Q: The target is a bacterial ChrR-like cupin domain-containing protein: MTVMNVLEKTLRTSFGEIENVNSNLLDWQEVDGQPGNYIKVLTVDEKRHRVDFLFRQDPHKEFAKHNHRCTAVALTLEGLWGYREGDEMHFPGTFSYEPPGSAHTPYSSEQGMTVYASFQGTGPEMLDILDEDDNVVDTLTLDFFKQYYQP

The starting design is a 90-residue minibinder: MKEKLEEAKKILEKVLEAIGDKDADARKELKSILKYIDKLMERGGNREGVETVLKVAAQFLKSNAEKIKDEEEKKKWEEYLRKLEEIRRR

Folding the sequences together gives this model.
């Protein structure tokens, strides 16, 4: 054991497979290819094909249209946002259930938005990014989210 | 809590009329706020719901008022915001 190992600090604590992190210790990281969209990865569980994260949009931003390959849920924490395809806006306290096959384009109002999100899949694929013609142009997997994980 | 929601609704309905069809995103946002107020009134409301919707409404007025170029119209929106903030603080 080196002195460095004894003095190493992490943002997270653990008890067996239980892991805890206060998201205020994490940095918002802009999602590659999605200007004004940020995440804080809370957990990545490769064994169970699950990622939990916070997602934020600056005012008047959108995330590319996509279709989930997993069951995705979100709880709105701050702001006001909606889907370009829908008529309703979502307030803090709103729970969203986004099963596979329901393509959507989330966008934020003047107030921006922050949600807690969880993706639970049967494999590592989480979402397909779609173009204007609904062709799949990219697939984001657990590995994509792992690059944002801050130990 | 019902009186606060009724007063806020009256203010926001005047704002909705002023927006008309000029700004589709603002219209959609405001309609969502009004629907949420209606749901709170129907269900008896709760402190957290009322505080949430009034905060969202105030931010909506503030953000949109800052974009208005006509000084007389801007002053009307700022007065709506002032009234809404008074409702929030009671």
């Amino acid at each position: 054991m080196t002195v460095m190992n004894v003095l190493e600090k992490t943002l997270r604590t653990s008890f067996g497979e239980i892991e805890n992190v206060n998201s205020n210790l994490l940095d918002w990281q802009e999602v590659d290819g999605q200007p004004g969209n940020y995440i804080k990865v809370l957990t990545v569980d490769e064994k169970r094909h699950r990622v939990d994260f916070l997602f934020r949009q600056d005012p008047h931003k959108e995330f590319a249209k996509h279709n989930h390959r997993c069951t995705a849920v979100a709880l709105t924490l701050e702001g006001l946002w909606g889907y370009r395809e829908g008529d309703e806006m979502h307030f803090p306290g709103t729970f969203s259930y986004e099963p596979p096959g329901s393509a959507h384009t989330p966008y934020s109002s003047e107030q921006g938005m922050t949600v807690y999100a969880s993706f639970q899949g049967t494999g590592p694929e989480m979402l397909d990014i779609l173009d204007e013609d609904d062709n799949v142009v990219d697939t984001l997997t657990l590995d994509f989210f792992k690059q944002y994980y801050q130990p | 809590m019902k009186e606060k929601l009724e007063e806020a609704k009256k203010i926001l309905e005047k704002v909705l009329e002023a927006i008309g069809d000029k700004d589709a995103d603002a219209r959609k946002e405001l309609k969502s706020i009004l629907k949420y107020i209606d749901k709170l009134m129907e269900r008896g409301g709760n402190r957290e719901g009322v505080e949430t919707v009034l905060k969202v409404a105030a931010q909506f007025l503030k953000s949109n008022a800052e974009k208005i170029k006509d000084e007389e119209e801007k002053k009307k929106w700022e007065e709506y915001l002032r009234k809404l903030e008074e409702i929030r603080r009671r």

Where do they meet?

A: Binder helices 2 and 3 lie across a site made mostly of loops. The target offers a hydrophobic patch at Leu80, Met89, Phe91 and Pro92, along with polar partners such as Arg84, Glu88, Tyr107, Glu110 and Gln111. All structures and binding effects here are computed, not measured.

Q: For the first round, can I order Ile33→Arg in the binder without worrying about losing binding?

A: No, binding is predicted to drop. Ile33, on helix 2, rests against target Phe91, and the arginine variant cannot be placed on the target with confidence. A charged side chain probably suits this hydrophobic spot poorly. The parent sequence, meaning the best design so far, stays unchanged.

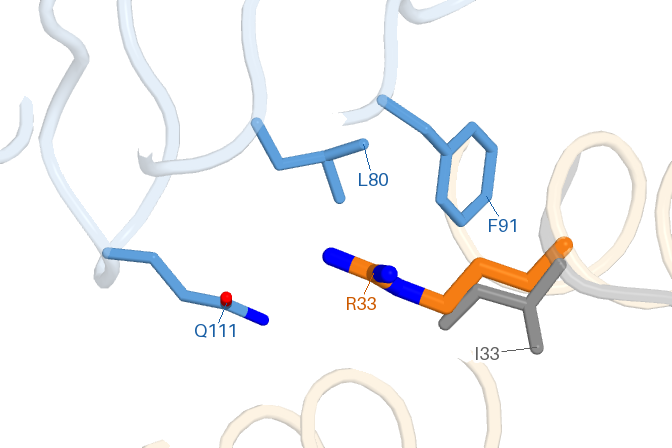
Ile33→Arg laid onto the parent's pose, with the old side chain gray, the new one orange, and target Leu80, Phe91 and Gln111 blue. These views use one predicted model apiece and draw its polar contacts as dashes; only those that persist from model to model count as bonds in the text.

Q: Is binding better after Val56→Ile, or not?

A: Not better; it is predicted to be about the same, so valine stays. On helix 3, Val56 touches target Leu80 and Phe91 and makes a backbone hydrogen bond to Gln111. Isoleucine keeps Phe91, trades Leu80 for Gly79 and loses that bond, while binder Lys28 and Gln59 also shed contacts. The extra carbon seems tolerated without adding anything.

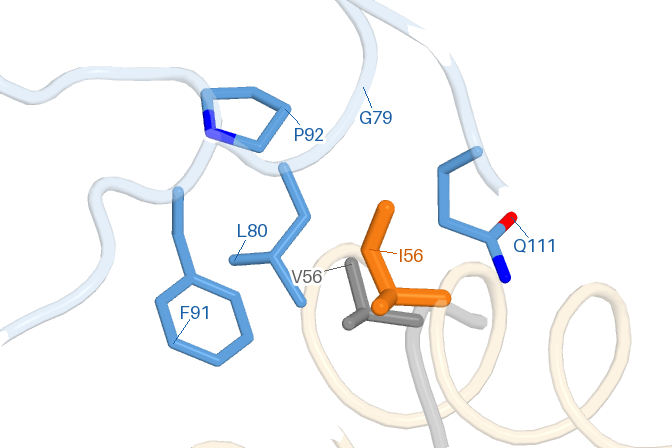
Val56→Ile beside target Gly79, Leu80, Phe91, Pro92 and Gln111.

Q: Is the Lys28→Tyr variant predicted to bind more strongly?

A: No, it appears comparable, and lysine stays. From helix 2, Lys28 hydrogen-bonds to target Tyr107 and the backbones of Tyr83 and Gly86. Tyrosine bonds to the target's Asp87 backbone instead and still leans on Met89. New links from binder Glu29 to target Gln111 and binder Lys39 to target Glu88 may offset the losses.

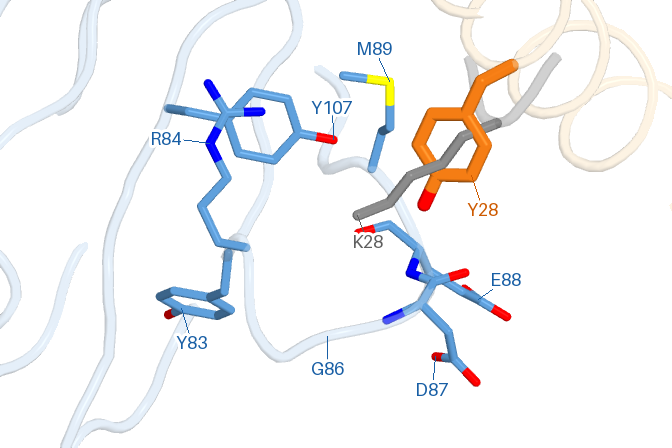
Lys28→Tyr among target Tyr83, Gly86, Asp87, Met89 and Tyr107.

Q: Would Leu12→Met bind more weakly than the parent sequence, or more strongly?

A: More strongly, by prediction, and it is carried forward. Position 12 is on helix 1, where neither residue makes lasting contact with the target. Binder Lys35 gains packing against target Glu88, so methionine might alter how the helices settle together, but the contacts offer no direct explanation.

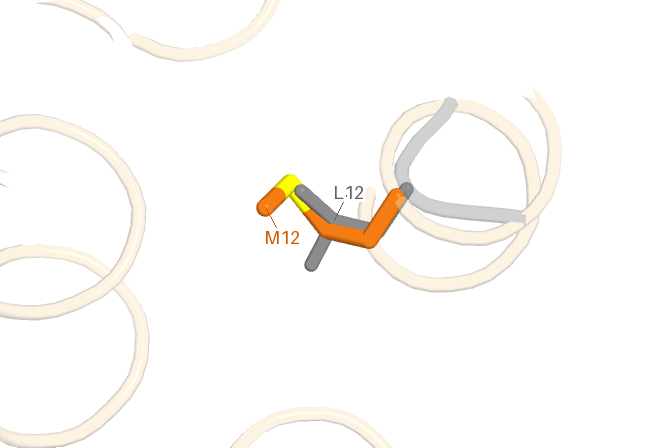
Leu12→Met, with no target residue near enough to draw.

Q: Does Val56→Leu reduce the binder's affinity?

A: Yes, it reduces the predicted affinity, so valine stays. Like isoleucine, leucine touches target Gly79 and Phe91 while giving up Leu80 and the bond to Gln111. Binder Lys28 and Ser32 also lose hydrogen bonds to the target backbone at Tyr83 and Met89. Leucine branches farther from the backbone than valine or isoleucine, which may fit less well here.

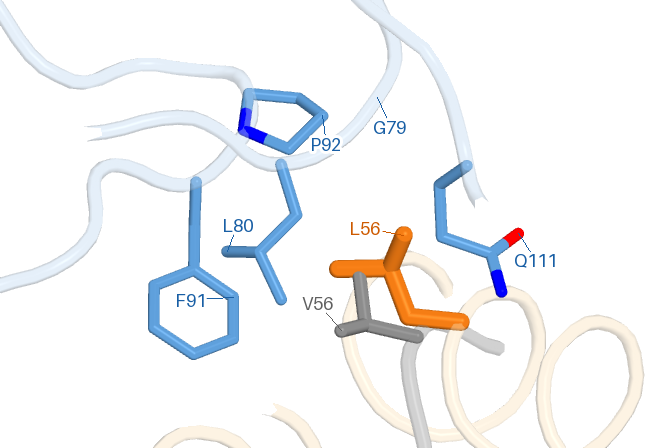
Val56→Leu with target Gly79, Leu80, Phe91, Pro92 and Gln111.

Q: Could Lys67→Ile give the binder a tighter hold?

A: No, the modelled hold is looser, and lysine remains. Lys67, on helix 3, only grazes target His60 and Glu110. Isoleucine makes no lasting contact, and binder Lys35 stops packing against target Glu88. A positive charge near the target's acidic Glu110 may help even without close contact.

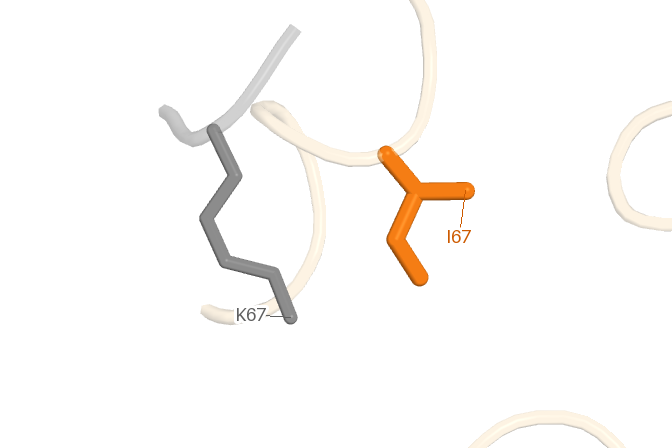
Lys67→Ile with the old binder laid onto the new pose and no target residue close enough to draw.

Q: Can I order Lys35→His without losing binding?

A: Yes, binding is expected to hold steady, though the parent sequence keeps lysine. Lys35, on helix 2, lies against target Glu88 and forms a salt bridge with it, whereas histidine hardly reaches it. That bridge seems to contribute little, as is common when water competes for the charges.

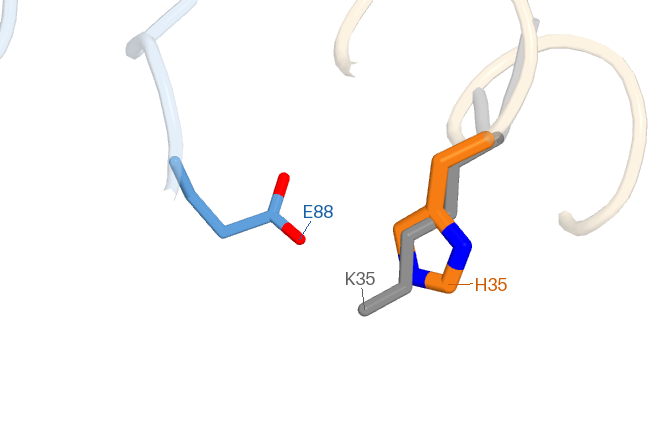
Lys35→His next to target Glu88.

Q: Is binding better after Asp25→Glu + Tyr36→Lys?

A: No, it is predicted to be far worse, and the pair is dropped. In the parent sequence, these helix 2 residues supply a salt bridge to target Arg84 and packing on Phe91, respectively. The variant has no reliable modelled placement, and this round cannot separate the effects of the two replacements.

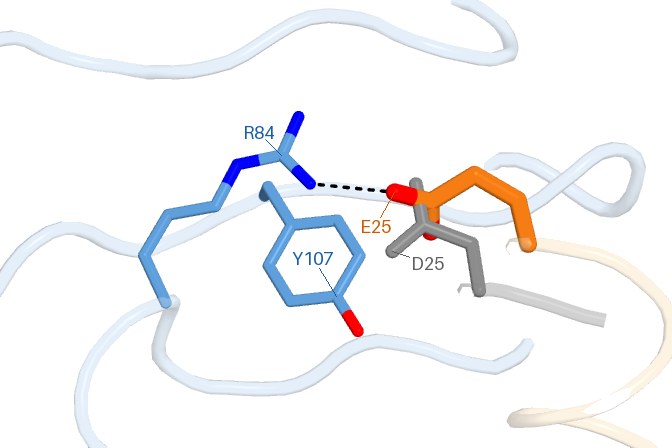
Asp25→Glu, from the paired replacement, with target Arg84 and Tyr107.

Q: Is the Gln59→Lys + Ser63→Gly variant predicted to bind more strongly?

A: Yes, it appears to, and both helix 3 replacements join the parent sequence. Lys59 rests on target Gln111 as glutamine does, while Gly63 retains little of serine's contact with target Glu110. Added positive charge near that glutamate may help, but no new salt bridge appears, and neither replacement can be credited alone.

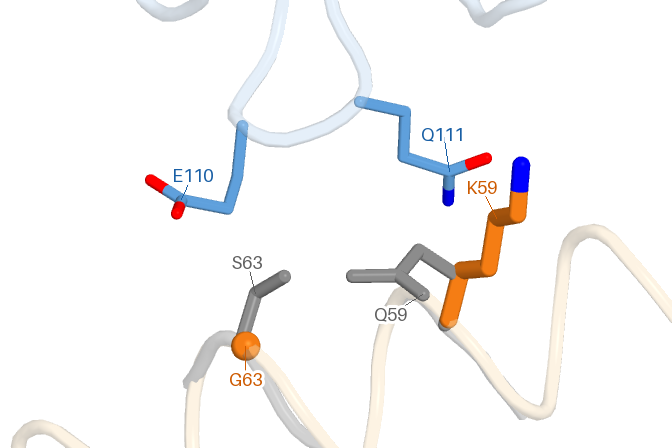
Gln59→Lys + Ser63→Gly beside target Glu110 and Gln111.

Q: Would Val56→Phe make binding weaker or stronger?

A: Weaker, the predictions say, so valine stays. The ring reaches target Gly79, Leu80, Phe91, Pro92 and Gln111, but the backbone hydrogen bond disappears. Binder Ser32 loses target Phe91, and binder Thr52 shifts from Pro92 to Phe91. The bulk probably unsettles its neighbours: touching more of the target need not mean fitting it better.

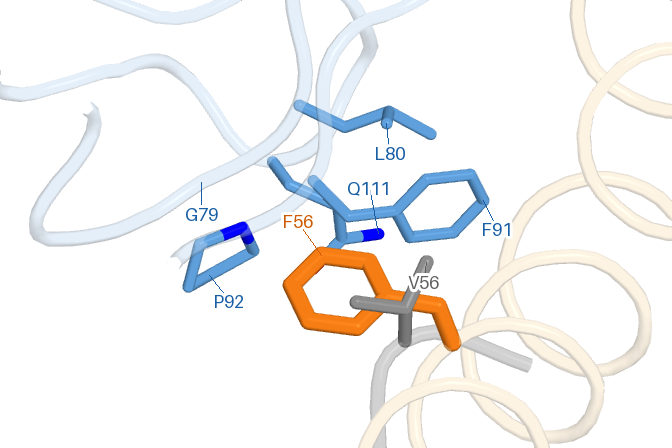
Val56→Phe among target Gly79, Leu80, Phe91, Pro92 and Gln111.

Q: Does Ser32→Asn reduce affinity?

A: Yes, computed affinity falls, and serine is kept. Ser32, on helix 2, hydrogen-bonds to the target's Met89 backbone and nestles against Met89 and Phe91. Asparagine keeps these contacts and adds a bond to the target's Asp87 backbone, but binder Lys28 loses target Glu88 and binder Val56 loses target Leu80. The larger amide may nudge the surfaces out of register.

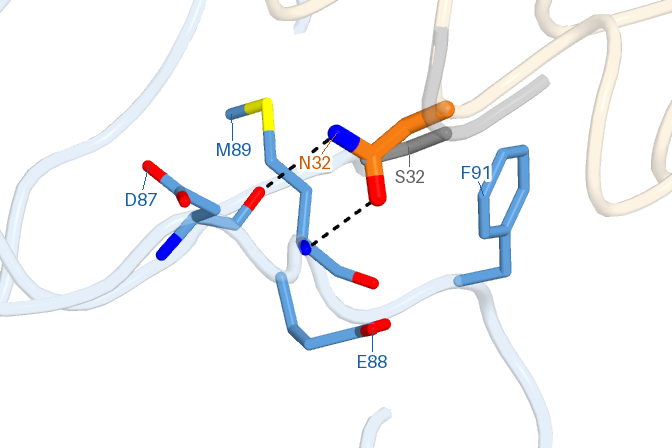
Ser32→Asn with target Asp87, Glu88, Met89 and Phe91.

Q: Could Asp25→Gly + Phe60→Ile tighten the hold?

A: No, the predicted hold is far looser, and neither is kept. Glycine removes the salt bridge to target Arg84 and may destabilize helix 2. On helix 3, Ile60 meets target Leu80, where Phe60 only skims Gln111. Binder Ser32 and Ile33 both lose target Phe91, although binder Thr52 gains it. The lost bridge and packing are plausible causes, but the replacements' shares are unknown.

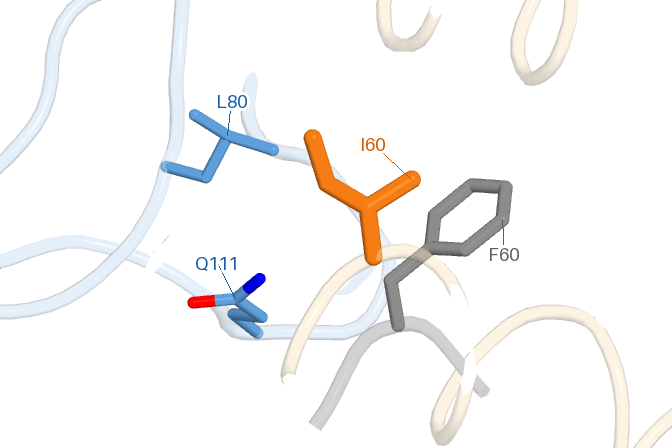
Phe60→Ile, from the paired replacement, near target Leu80 and Gln111.

Q: Can I order Ser32→Ala without risking binding?

A: No, binding is expected to drop, so serine stays. Alanine still touches target Met89 and Phe91 but has no hydroxyl for the Met89 backbone. Binder Lys28 also loses contact with target Tyr83, Glu88 and Met89. Together with asparagine, this suggests that the position needs both small size and a hydrogen-bonding group.

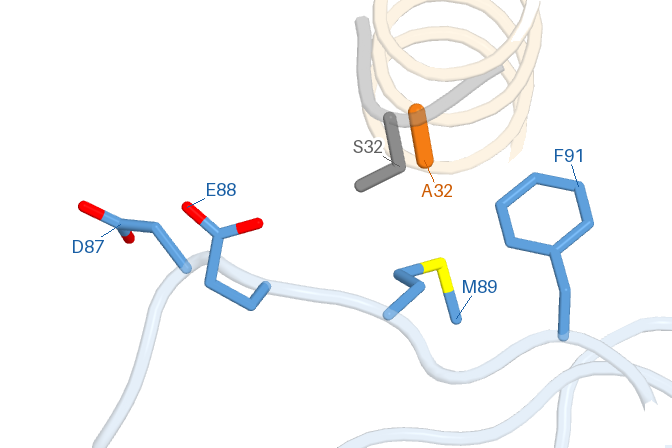
Ser32→Ala beside target Asp87, Glu88, Met89 and Phe91.

Q: Is binding better after Lys28→Arg, or not?

A: It is predicted to be far worse, and lysine remains. Arginine keeps only target Tyr107, losing the backbone bonds to Tyr83 and Gly86 and the packing along Asp87, Glu88 and Met89. Binder Ser32 loses its backbone partner and Val56 leaves target Leu80, though binder Lys67 gains a bridge to target Glu110. Since tyrosine is tolerated without lysine's bonds, the likelier problem is that arginine fits this loop poorly and disturbs the wider interface.

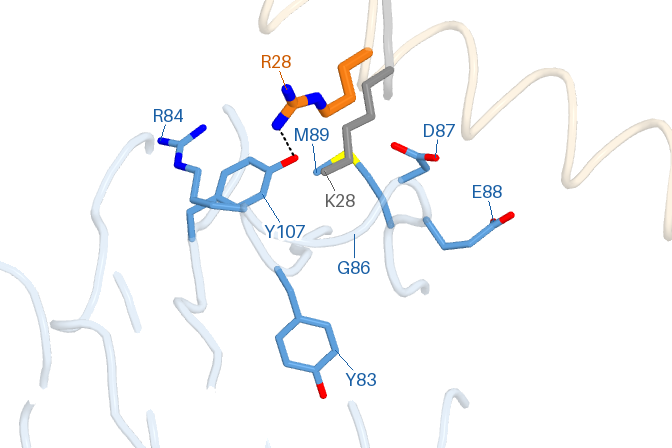
Lys28→Arg among target Tyr83, Gly86, Asp87, Glu88, Met89 and Tyr107.

Q: Is Ile33→Met + Lys39→Gln predicted to strengthen binding?

A: Yes, it appears to, and both are carried forward. Met33 lies against target Phe91 just as isoleucine does, and position 39, farther along helix 2, has no persistent target contact either way. Flexible, nonpolar methionine may conform better to the ring, but the contacts do not show which replacement helps.

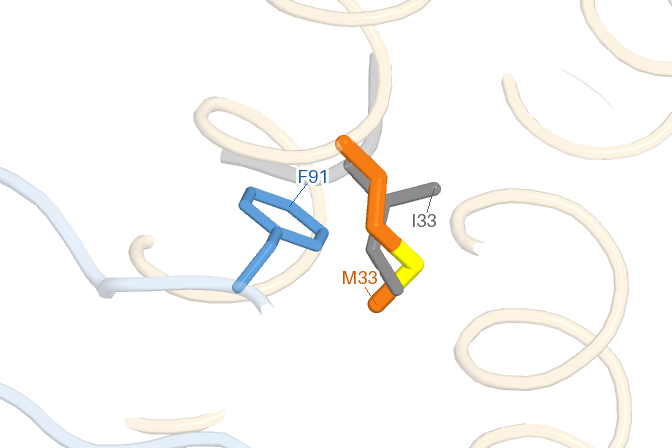
Ile33→Met, from the paired replacement, with target Phe91.

Q: Would Tyr36→Lys alone bind more weakly than the parent sequence, or more strongly?

A: More strongly, by prediction, so it enters the parent sequence. Both residues sit against target Phe91. Lysine can lay its carbon chain along an aromatic ring or bring its charge near the face, either of which might help. The earlier drop with Asp25→Glu + Tyr36→Lys therefore does not rule out lysine here, although the parent sequence has changed since.

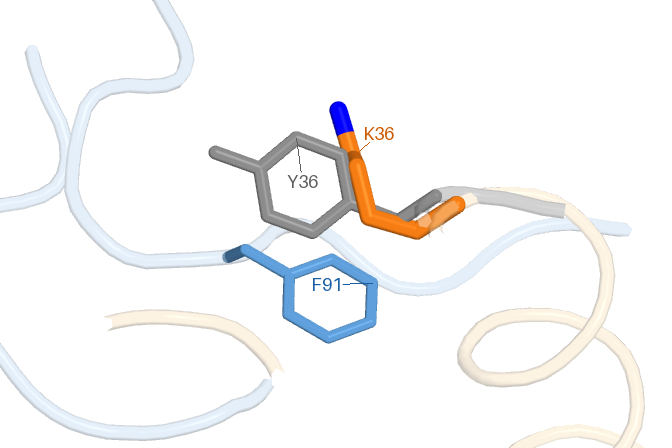
Tyr36→Lys next to target Phe91.

Q: Does Asp25→Glu on its own reduce affinity?

A: Yes, predicted affinity falls, so aspartate stays. Glutamate preserves the salt bridge to target Arg84 and adds packing on Tyr107, so the contacts do not explain the loss. Its longer chain may be costlier to hold in place. It may also have contributed to the earlier pair's decline.

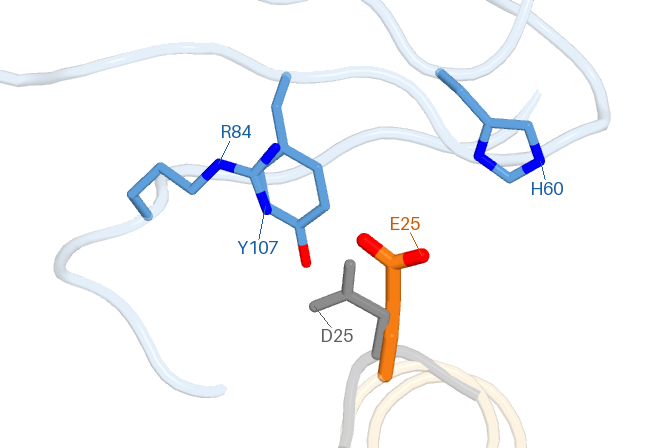
Asp25→Glu with target His60, Arg84 and Tyr107.

Q: Which design ranks best overall?

A: The one carrying Leu12→Met + Ile33→Met + Tyr36→Lys + Lys39→Gln + Gln59→Lys + Ser63→Gly. It is predicted to bind far better than the start, with a confidently modelled interface.

Its sequence is: MKEKLEEAKKIMEKVLEAIGDKDADARKELKSMLKKIDQLMERGGNREGVETVLKVAAKFLKGNAEKIKDEEEKKKWEEYLRKLEEIRRR

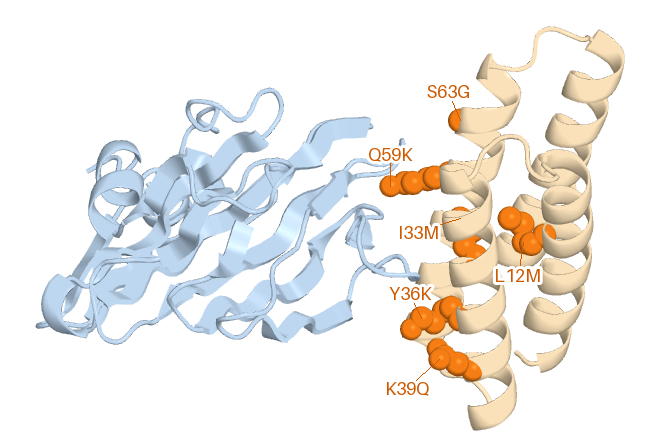
The final complex, with the target pale blue, the binder pale orange, and side chains that differ from the start as orange spheres.

Q: What does this target want from a binder?

A: On helix 2, the predictions favor closely fitted polar residues: Asp25 for target Arg84, Lys28 for target Tyr107 and the Tyr83 and Gly86 backbones, and a small hydroxyl at Ser32 for the target's Met89 backbone. Around target Phe91, they favor a nonpolar side chain at binder position 33 and lysine over tyrosine at 36. The bridge from binder Lys35 to target Glu88 seems less important.

On helix 3, Thr52 covers target Pro92, and the predictions favor compact, beta-branched valine or isoleucine at 56, with Lys67 near target Glu110. Binder Met12 is favored away from the interface, while Lys59 with Gly63, and Met33 with Gln39, are supported only as pairs.

The predictions argue against arginine at binder position 28 or 33, glutamate at 25, alanine or asparagine at 32, leucine or phenylalanine at 56, and isoleucine at 67. Keeping a charge or adding contacts appears insufficient when the side chain's length and shape do not fit.